# Designing a minibinder against the bacterial transcriptional regulator MraZ

Target sequence: MAKSGEKWRVIKNMFIGQYEHSIDEKGRLAFPAKFRKDLQAGAVVTKGLDGCLFVFPKAKFKQMADSISRLPYTKSAARLYSRLILSNAGEIEFDKQGRVHIPPYLKSHAKLKKTAVICGLYDRIEIWSDKNWEEVSRKVSQEAGEVVEELSAIEI

Starting binder: SEQPEKFEEVLFSLQFAFQSLEEENPDLKEVRYLVRSVYDKIKEFKLSEENRKIVIEVVRILLKKKGVPEEIIEFAIRKAEKEERRQ

The two are predicted to dock like this:
Amino acid sequence: MAKSGEKWRVIKNMFIGQYEHSIDEKGRLAFPAKFRKDLQAGAVVTKGLDGCLFVFPKAKFKQMADSISRLPYTKSAARLYSRLILSNAGEIEFDKQGRVHIPPYLKSHAKLKKTAVICGLYDRIEIWSDKNWEEVSRKVSQEAGEVVEELSAIEI
Amino acid sequence: SEQPEKFEEVLFSLQFAFQSLEEENPDLKEVRYLVRSVYDKIKEFKLSEENRKIVIEVVRILLKKKGVPEEIIEFAIRKAEKEERRQ
């Protein structure tokens, strides 16, 4: 009895960490075993922000898709929005070697070539090209340094 | 200059901006903050006037879906536009 005498726990997806993996010529990318555990019921890849890809458990993406599909389809802006979100998404499945096929249009969006960085953002996974990940990481360090300098200048 | 990818990125980002709102009855501060953040993105990516109108129309649709009264939505939009003109 998993709940007897204890507060009931909801098992939630938890993706953390950073992993570097190669992409084969067929566009397949291996996922870390830790991430695959919470994607066994299916996964969806879509365009992300800042030039990456997002990967969601299928159930989470279905909730988002259901909400978007109920927008007023008689309005052209709602159709455009729905089209951009839903048509850019692709279901993915792991093969026996733990690899997923990245659709070519998404590979192009994220500028994926031979290597990808796969990182966990708690409730989602991001997939980055090496180049874009290096650039984003550099900008974060630069901006953090600027904030520290500004705070130091305020001190007496 | 604007690129089609920048316009699509702003539209896609709305999914995550709206996740931060309360499920029901977001207050005026939350609505104004969200709308202002969208206008900041429009400015950052230098969207055309045509694409700006589309983004703002999507924002209206999404806020209405969240149950925000139209008067509050239009107030937040007018305030963000006024603040933008002061640049």

Every structure and every effect on binding here is a computer prediction, not a measurement.

## 1. Q15T, Q19M, E23M

By your best estimate, do these binder mutations strengthen, weaken or preserve predicted binding?

Prediction: They weaken it, so the starting design remains the incumbent, the best so far.

On helix 1, T15 hydrogen-bonds to the target's Y81 and meets I85, but loses Q15's contact with I68. M19 reaches target M64, while M23 stays unengaged. The binder's F12 also loses target L49 and F54, which may outweigh the gains.

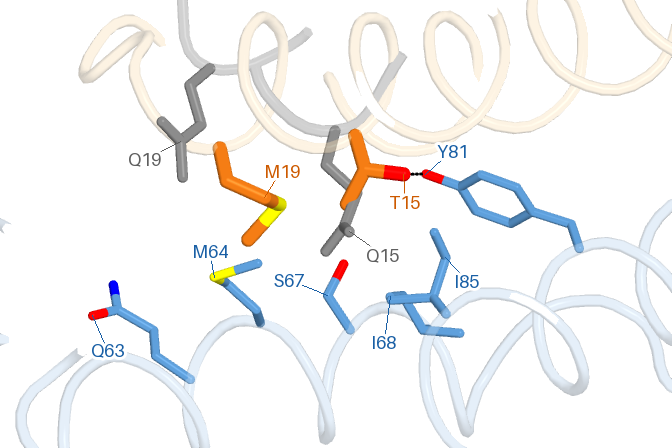
Q15T and Q19M near target M64, I68 and Y81, with old side chains gray, new ones orange and target residues blue. Here and below, any dashes link polar atoms that lie close in one sampled model; the text goes by what most predictions agree on, which may be fewer bonds.

## 2. I61L, K65V, K66F

Keep or toss, binding-wise?

Prediction: Keep; binding improves, and this variant becomes the incumbent.

On helix 3, K65 holds a positive charge near the target's R70. V65 removes that likely repulsion and nestles against S67, R70 and L71, a plausible source of the gain. L61 keeps isoleucine's partners, target P72, K75 and A78, and F66 only brushes S67.

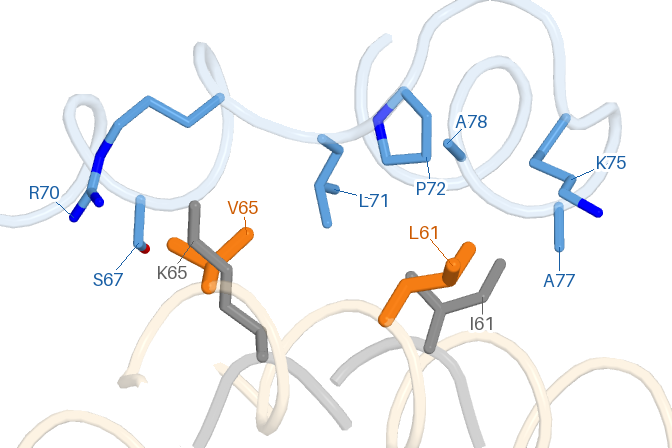
I61L and K65V beside target R70, L71 and P72.

## 3. L11G, L61E, L62M

Does this version improve predicted binding over the incumbent?

Prediction: No, binding declines.

Glycine strips away the side chain that rests against the target's Y81 and L84. E61 forms a salt bridge with target K75 but loses A78, and M62 trades Y81 for I68. The new charge pair apparently cannot repay the lost hydrophobic contact.

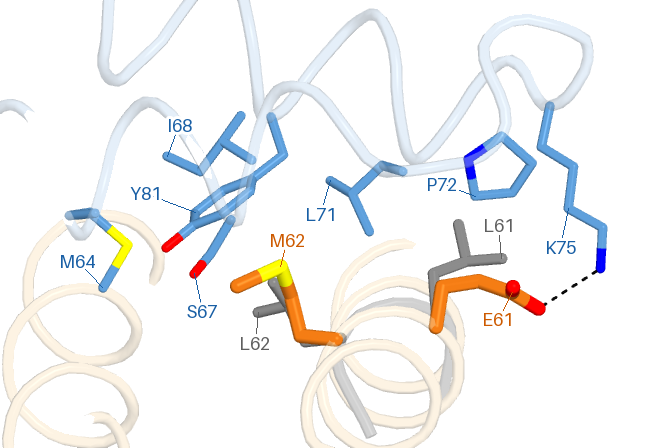
L61E and L62M near target I68, K75 and Y81.

## 4. L62Y, V65N

True or false: this pair boosts predicted affinity.

Prediction: False; affinity goes down.

Y62 exchanges the target's Y81 for S67, and N65 retains only R70, releasing S67 and L71. More polar side chains may suit the greasy surface around L71 poorly.

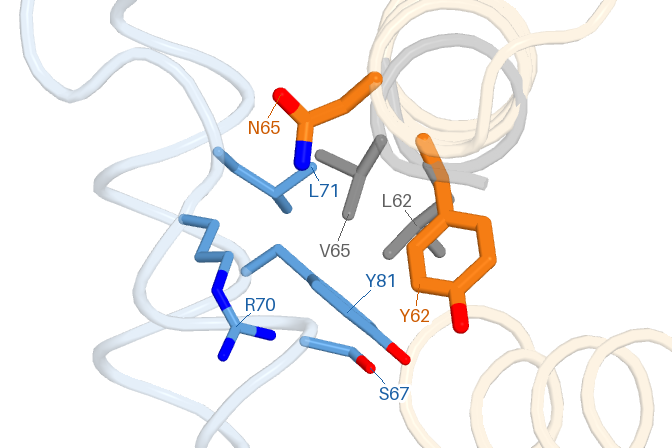
L62Y and V65N beside target S67, R70, L71 and Y81.

## 5. E9D, F16E, V65A

How does this variant fare against the incumbent?

Prediction: It fares far worse.

No reliable bound arrangement emerges, so only the old contacts offer clues. E9 lies against the target's L49, near the like-charged D50, and aspartate shortens it while keeping the charge. F16E removes a ring that leans on target R124, and alanine offers less than valine to cover L71.

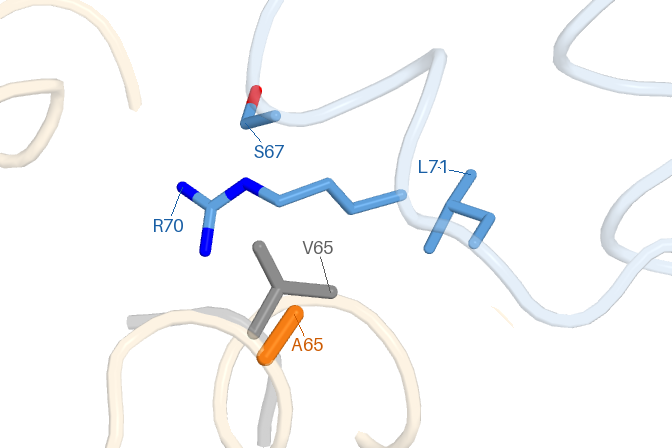
V65A laid onto the earlier design's pose, near target S67, R70 and L71.

## 6. F12V, F16E

Assume both are introduced. Is binding predicted to drop?

Prediction: Yes, steeply.

The incumbent's F12 spans the target's K47, L49, F54 and I85, a spread valine probably cannot fill. E16 could in principle pair with target R124, yet neither variant carrying it settles into a dependable pose.

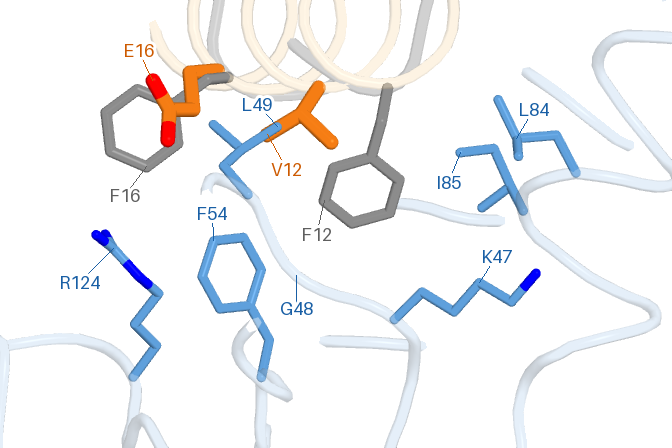
F12V and F16E overlaid on the earlier pose, by target L49, F54, I85 and R124.

## 7. L14F, Q15I, L62I

Would you expect these to strengthen, weaken or preserve binding?

Prediction: They weaken it greatly.

All three sites touch the target's Y81. F14 merely grazes it, while I62 keeps leucine's partners. I15 retains a backbone hydrogen bond to Y81 but loses glutamine's side-chain bond and its contact with target I85. A looser hold on Y81 may be the cost.

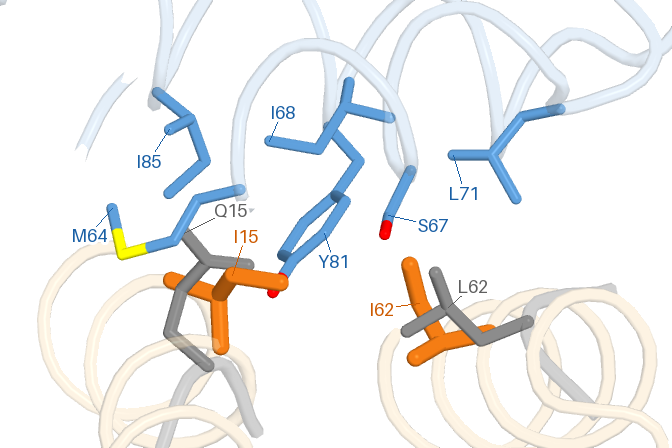
Q15I and L62I around target M64, L71, Y81 and I85.

## 8. L11I, S13D, Q19E

For binding, is this set one to keep or toss?

Prediction: Toss; binding worsens sharply.

The model cannot place this binder with confidence. Isoleucine reshapes the side chain facing the target's Y81 and L84, D13 would put a charge beside hydrophobic L49, and E19 would add another near K60 and D123. Any of these could contribute.

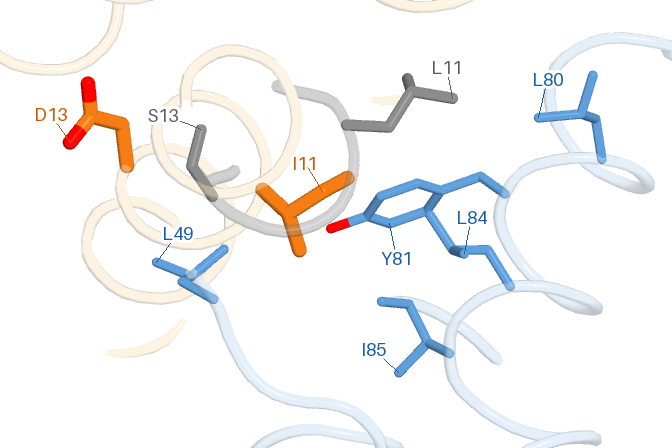
L11I and S13D superimposed on the earlier pose, near target L49, Y81 and L84.

## 9. L14M, L62W

Compared with the incumbent, has predicted binding improved?

Prediction: No, it has declined a great deal.

M14 has only a faint touch on the target's Y81, where leucine sits firmly. W62 adds target S67 and I68 to L71 and Y81, while the binder's V65 loses S67. The bulky ring may crowd its neighbours, though the contacts do not fully explain so large a drop.

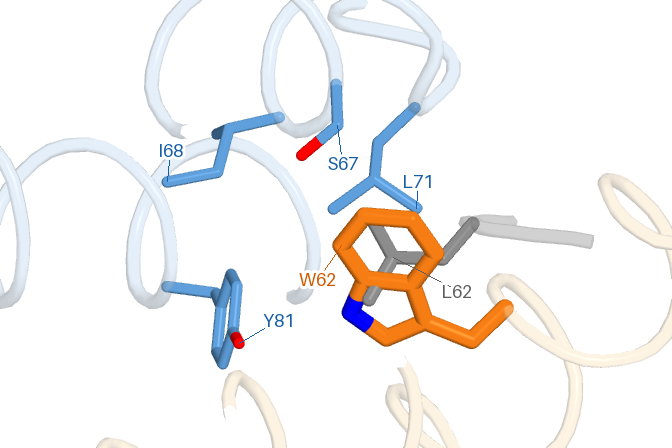
L62W among target S67, I68, L71 and Y81.

## 10. E57K, V58P

True or false: these raise the binder's modelled affinity.

Prediction: False; affinity falls a long way.

Both original residues touch the target's A77, and V58 also meets Y81. The variant has no trustworthy pose. Proline probably disrupts helix 3, and K57 reverses a charge facing a target stretch that includes the positive K75.

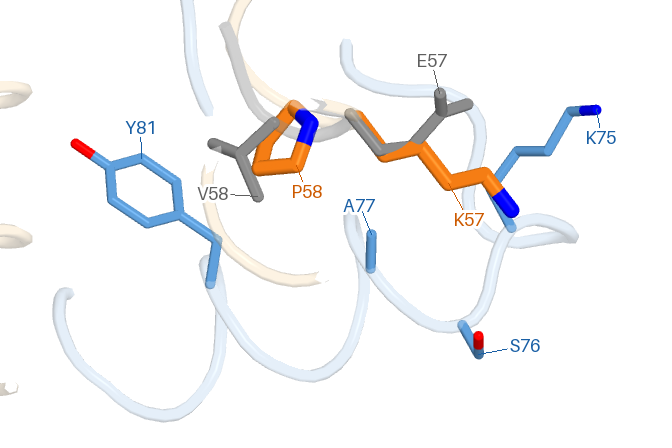
E57K and V58P placed on the earlier pose, by target K75, A77 and Y81.

## 11. E8V, E57D, V58A

How does this variant compare with the incumbent?

Prediction: It does much worse.

Again the binder's placement is uncertain. E8 lies against the target's L84 and, in some models, forms a salt bridge with K47, which valine cannot do. The shorter D57 and A58 would likely cover less of target A77 and Y81.

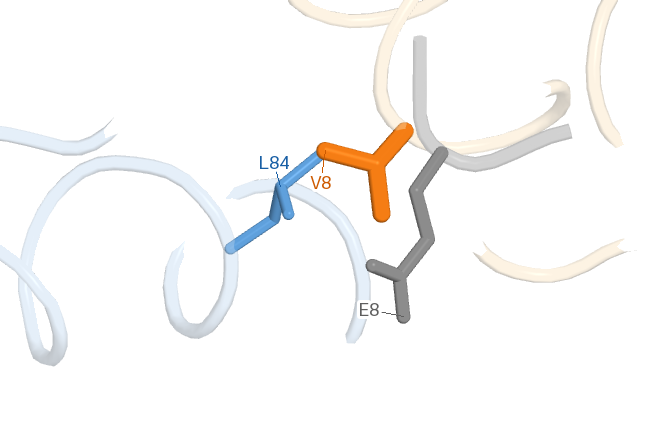
E8V set on the earlier pose, next to target L84.

## 12. V65W, F66N

Suppose this pair goes in. Does predicted binding drop?

Prediction: Yes, it drops.

W65 touches only the target's R70, losing valine's contacts with S67 and L71, and N66 gives up a glancing contact with S67. Tryptophan may be too large to tuck in here.

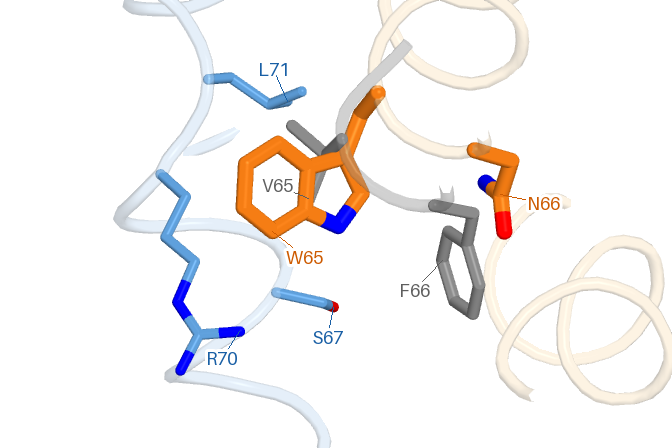
V65W and F66N near target S67, R70 and L71.

## 13. F12Y, Q19M, L28E

What is your estimate: is predicted binding stronger, weaker or preserved?

Prediction: Stronger, making this variant the incumbent.

Y12 keeps the target's K47 and I85, leaves L49 and F54, and gains L84, including a hydrogen bond to its backbone. Where Q19 skims target K60 and D123, the hydrophobic M19 settles against F56, K60 and M64. The binder's F18 and L62 also gain M64, while Q15 loses M64 and its side-chain bond to Y81. E28, on helix 2, makes no lasting contact.

Both Y12 and M19 plausibly help, but neither is tested alone, and M19 also appears in the weaker variant 1.

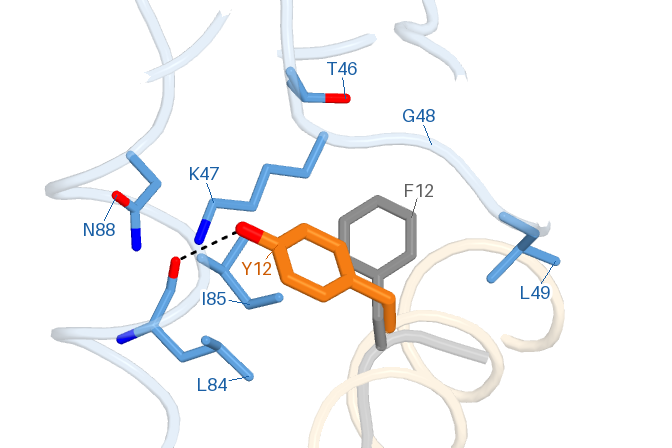
F12Y beside target K47, L49, L84 and I85.

## 14. S13Y, R86A

Keep or toss, as far as binding goes?

Prediction: Keep; binding improves, and this variant takes over as incumbent.

Y13 meets the target's L49 just as serine does, though its ring may cover the leucine more fully. The binder's F16 also regains target R124. Position 86, on helix 4, has no steady contact before or after, so any effect there is probably indirect.

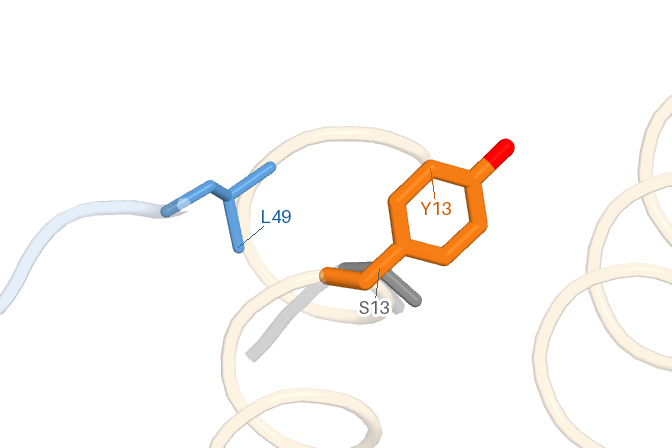
S13Y against target L49.

## 15. E9L, Y13V, V65I

Does this version beat the incumbent on predicted binding?

Prediction: No, it falls far behind.

L9 removes a like charge near the target's D50, but also loses the hydrogen bond to D50's backbone and most contact with L49. The smaller V13 still touches L49, while I65 loses target L71. Relieving repulsion seems insufficient when these contacts go too.

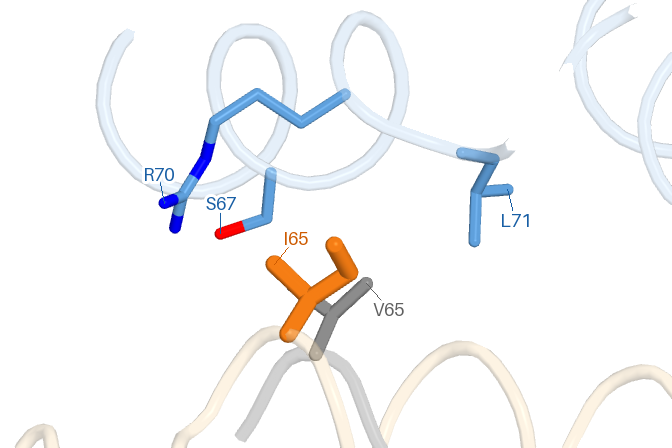
V65I next to target S67, R70 and L71.

## 16. L11I, Q15I

True or false: this pair increases computed affinity.

Prediction: False; affinity drops heavily.

I11 keeps the target's Y81 and L84 and adds I85, but loses a backbone hydrogen bond to Y81. I15 keeps glutamine's contacts. Elsewhere, the binder's Y12 eases off target L84 and L61 loses A78. These modest shifts explain little; isoleucine's branching near the backbone may sit awkwardly in helix 1.

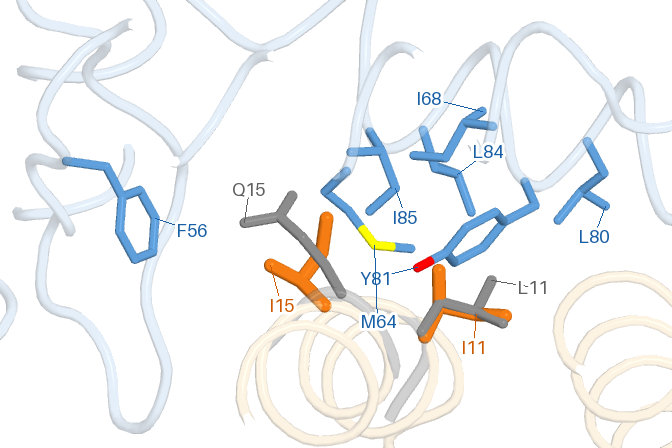
L11I and Q15I near target Y81, L84 and I85.

## 17. Y12K, E22S

Briefly, how does this variant fare against the incumbent?

Prediction: It fares worse.

K12 still touches the target's K47 and hydrogen-bonds to G48's backbone, but abandons L84 and I85. S22 loses glutamate's contact with target Q63. Lysine is probably a poor substitute for a ring on this partly hydrophobic patch.

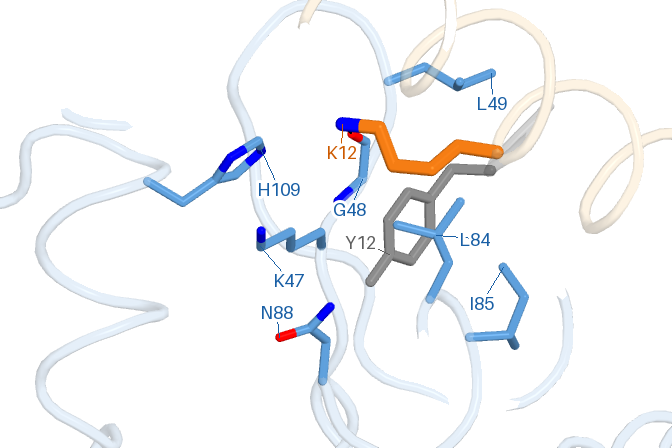
Y12K among target K47, G48, L84 and I85.

## What the predictions favor

Variant 14 is the best overall, with a confidently modelled interface and far better predicted binding than the start. It carries F12Y, S13Y, Q19M, L28E, I61L, K65V, K66F and R86A.

Final binder: SEQPEKFEEVLYYLQFAFMSLEEENPDEKEVRYLVRSVYDKIKEFKLSEENRKIVIEVVRLLLKVFGVPEEIIEFAIRKAEKEERAQ

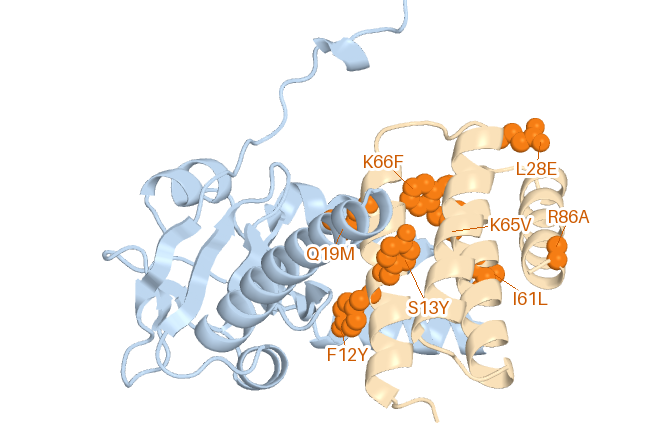
The final complex, with the target pale blue, the binder pale orange and side chains that differ from the start as orange spheres.

The predictions favor a largely hydrophobic face built from binder helices 1 and 3, although mutations always come in groups, so each preference is an inference. Binder L11, L14, Q15, V58 and L62 surround the target's Y81, and every variant altering them loses ground.

On helix 1, the favored choices are tyrosine at 12 for target L84 and I85, tyrosine at 13 for L49, phenylalanine at 16 for F54 and R124, and methionine at 19 for F56 and M64. Glutamates at 8 and 9 supply polar links to target K47 and D50's backbone. On helix 3, leucine at 61 suits target P72 and A78, and compact, uncharged valine at 65 suits R70 and L71.

The predictions argue against isoleucine at binder positions 11 and 15, proline at 58, acids at 13 and 16, a small or charged residue at 12, large rings at 62 or 65, and a positive charge facing the target's R70.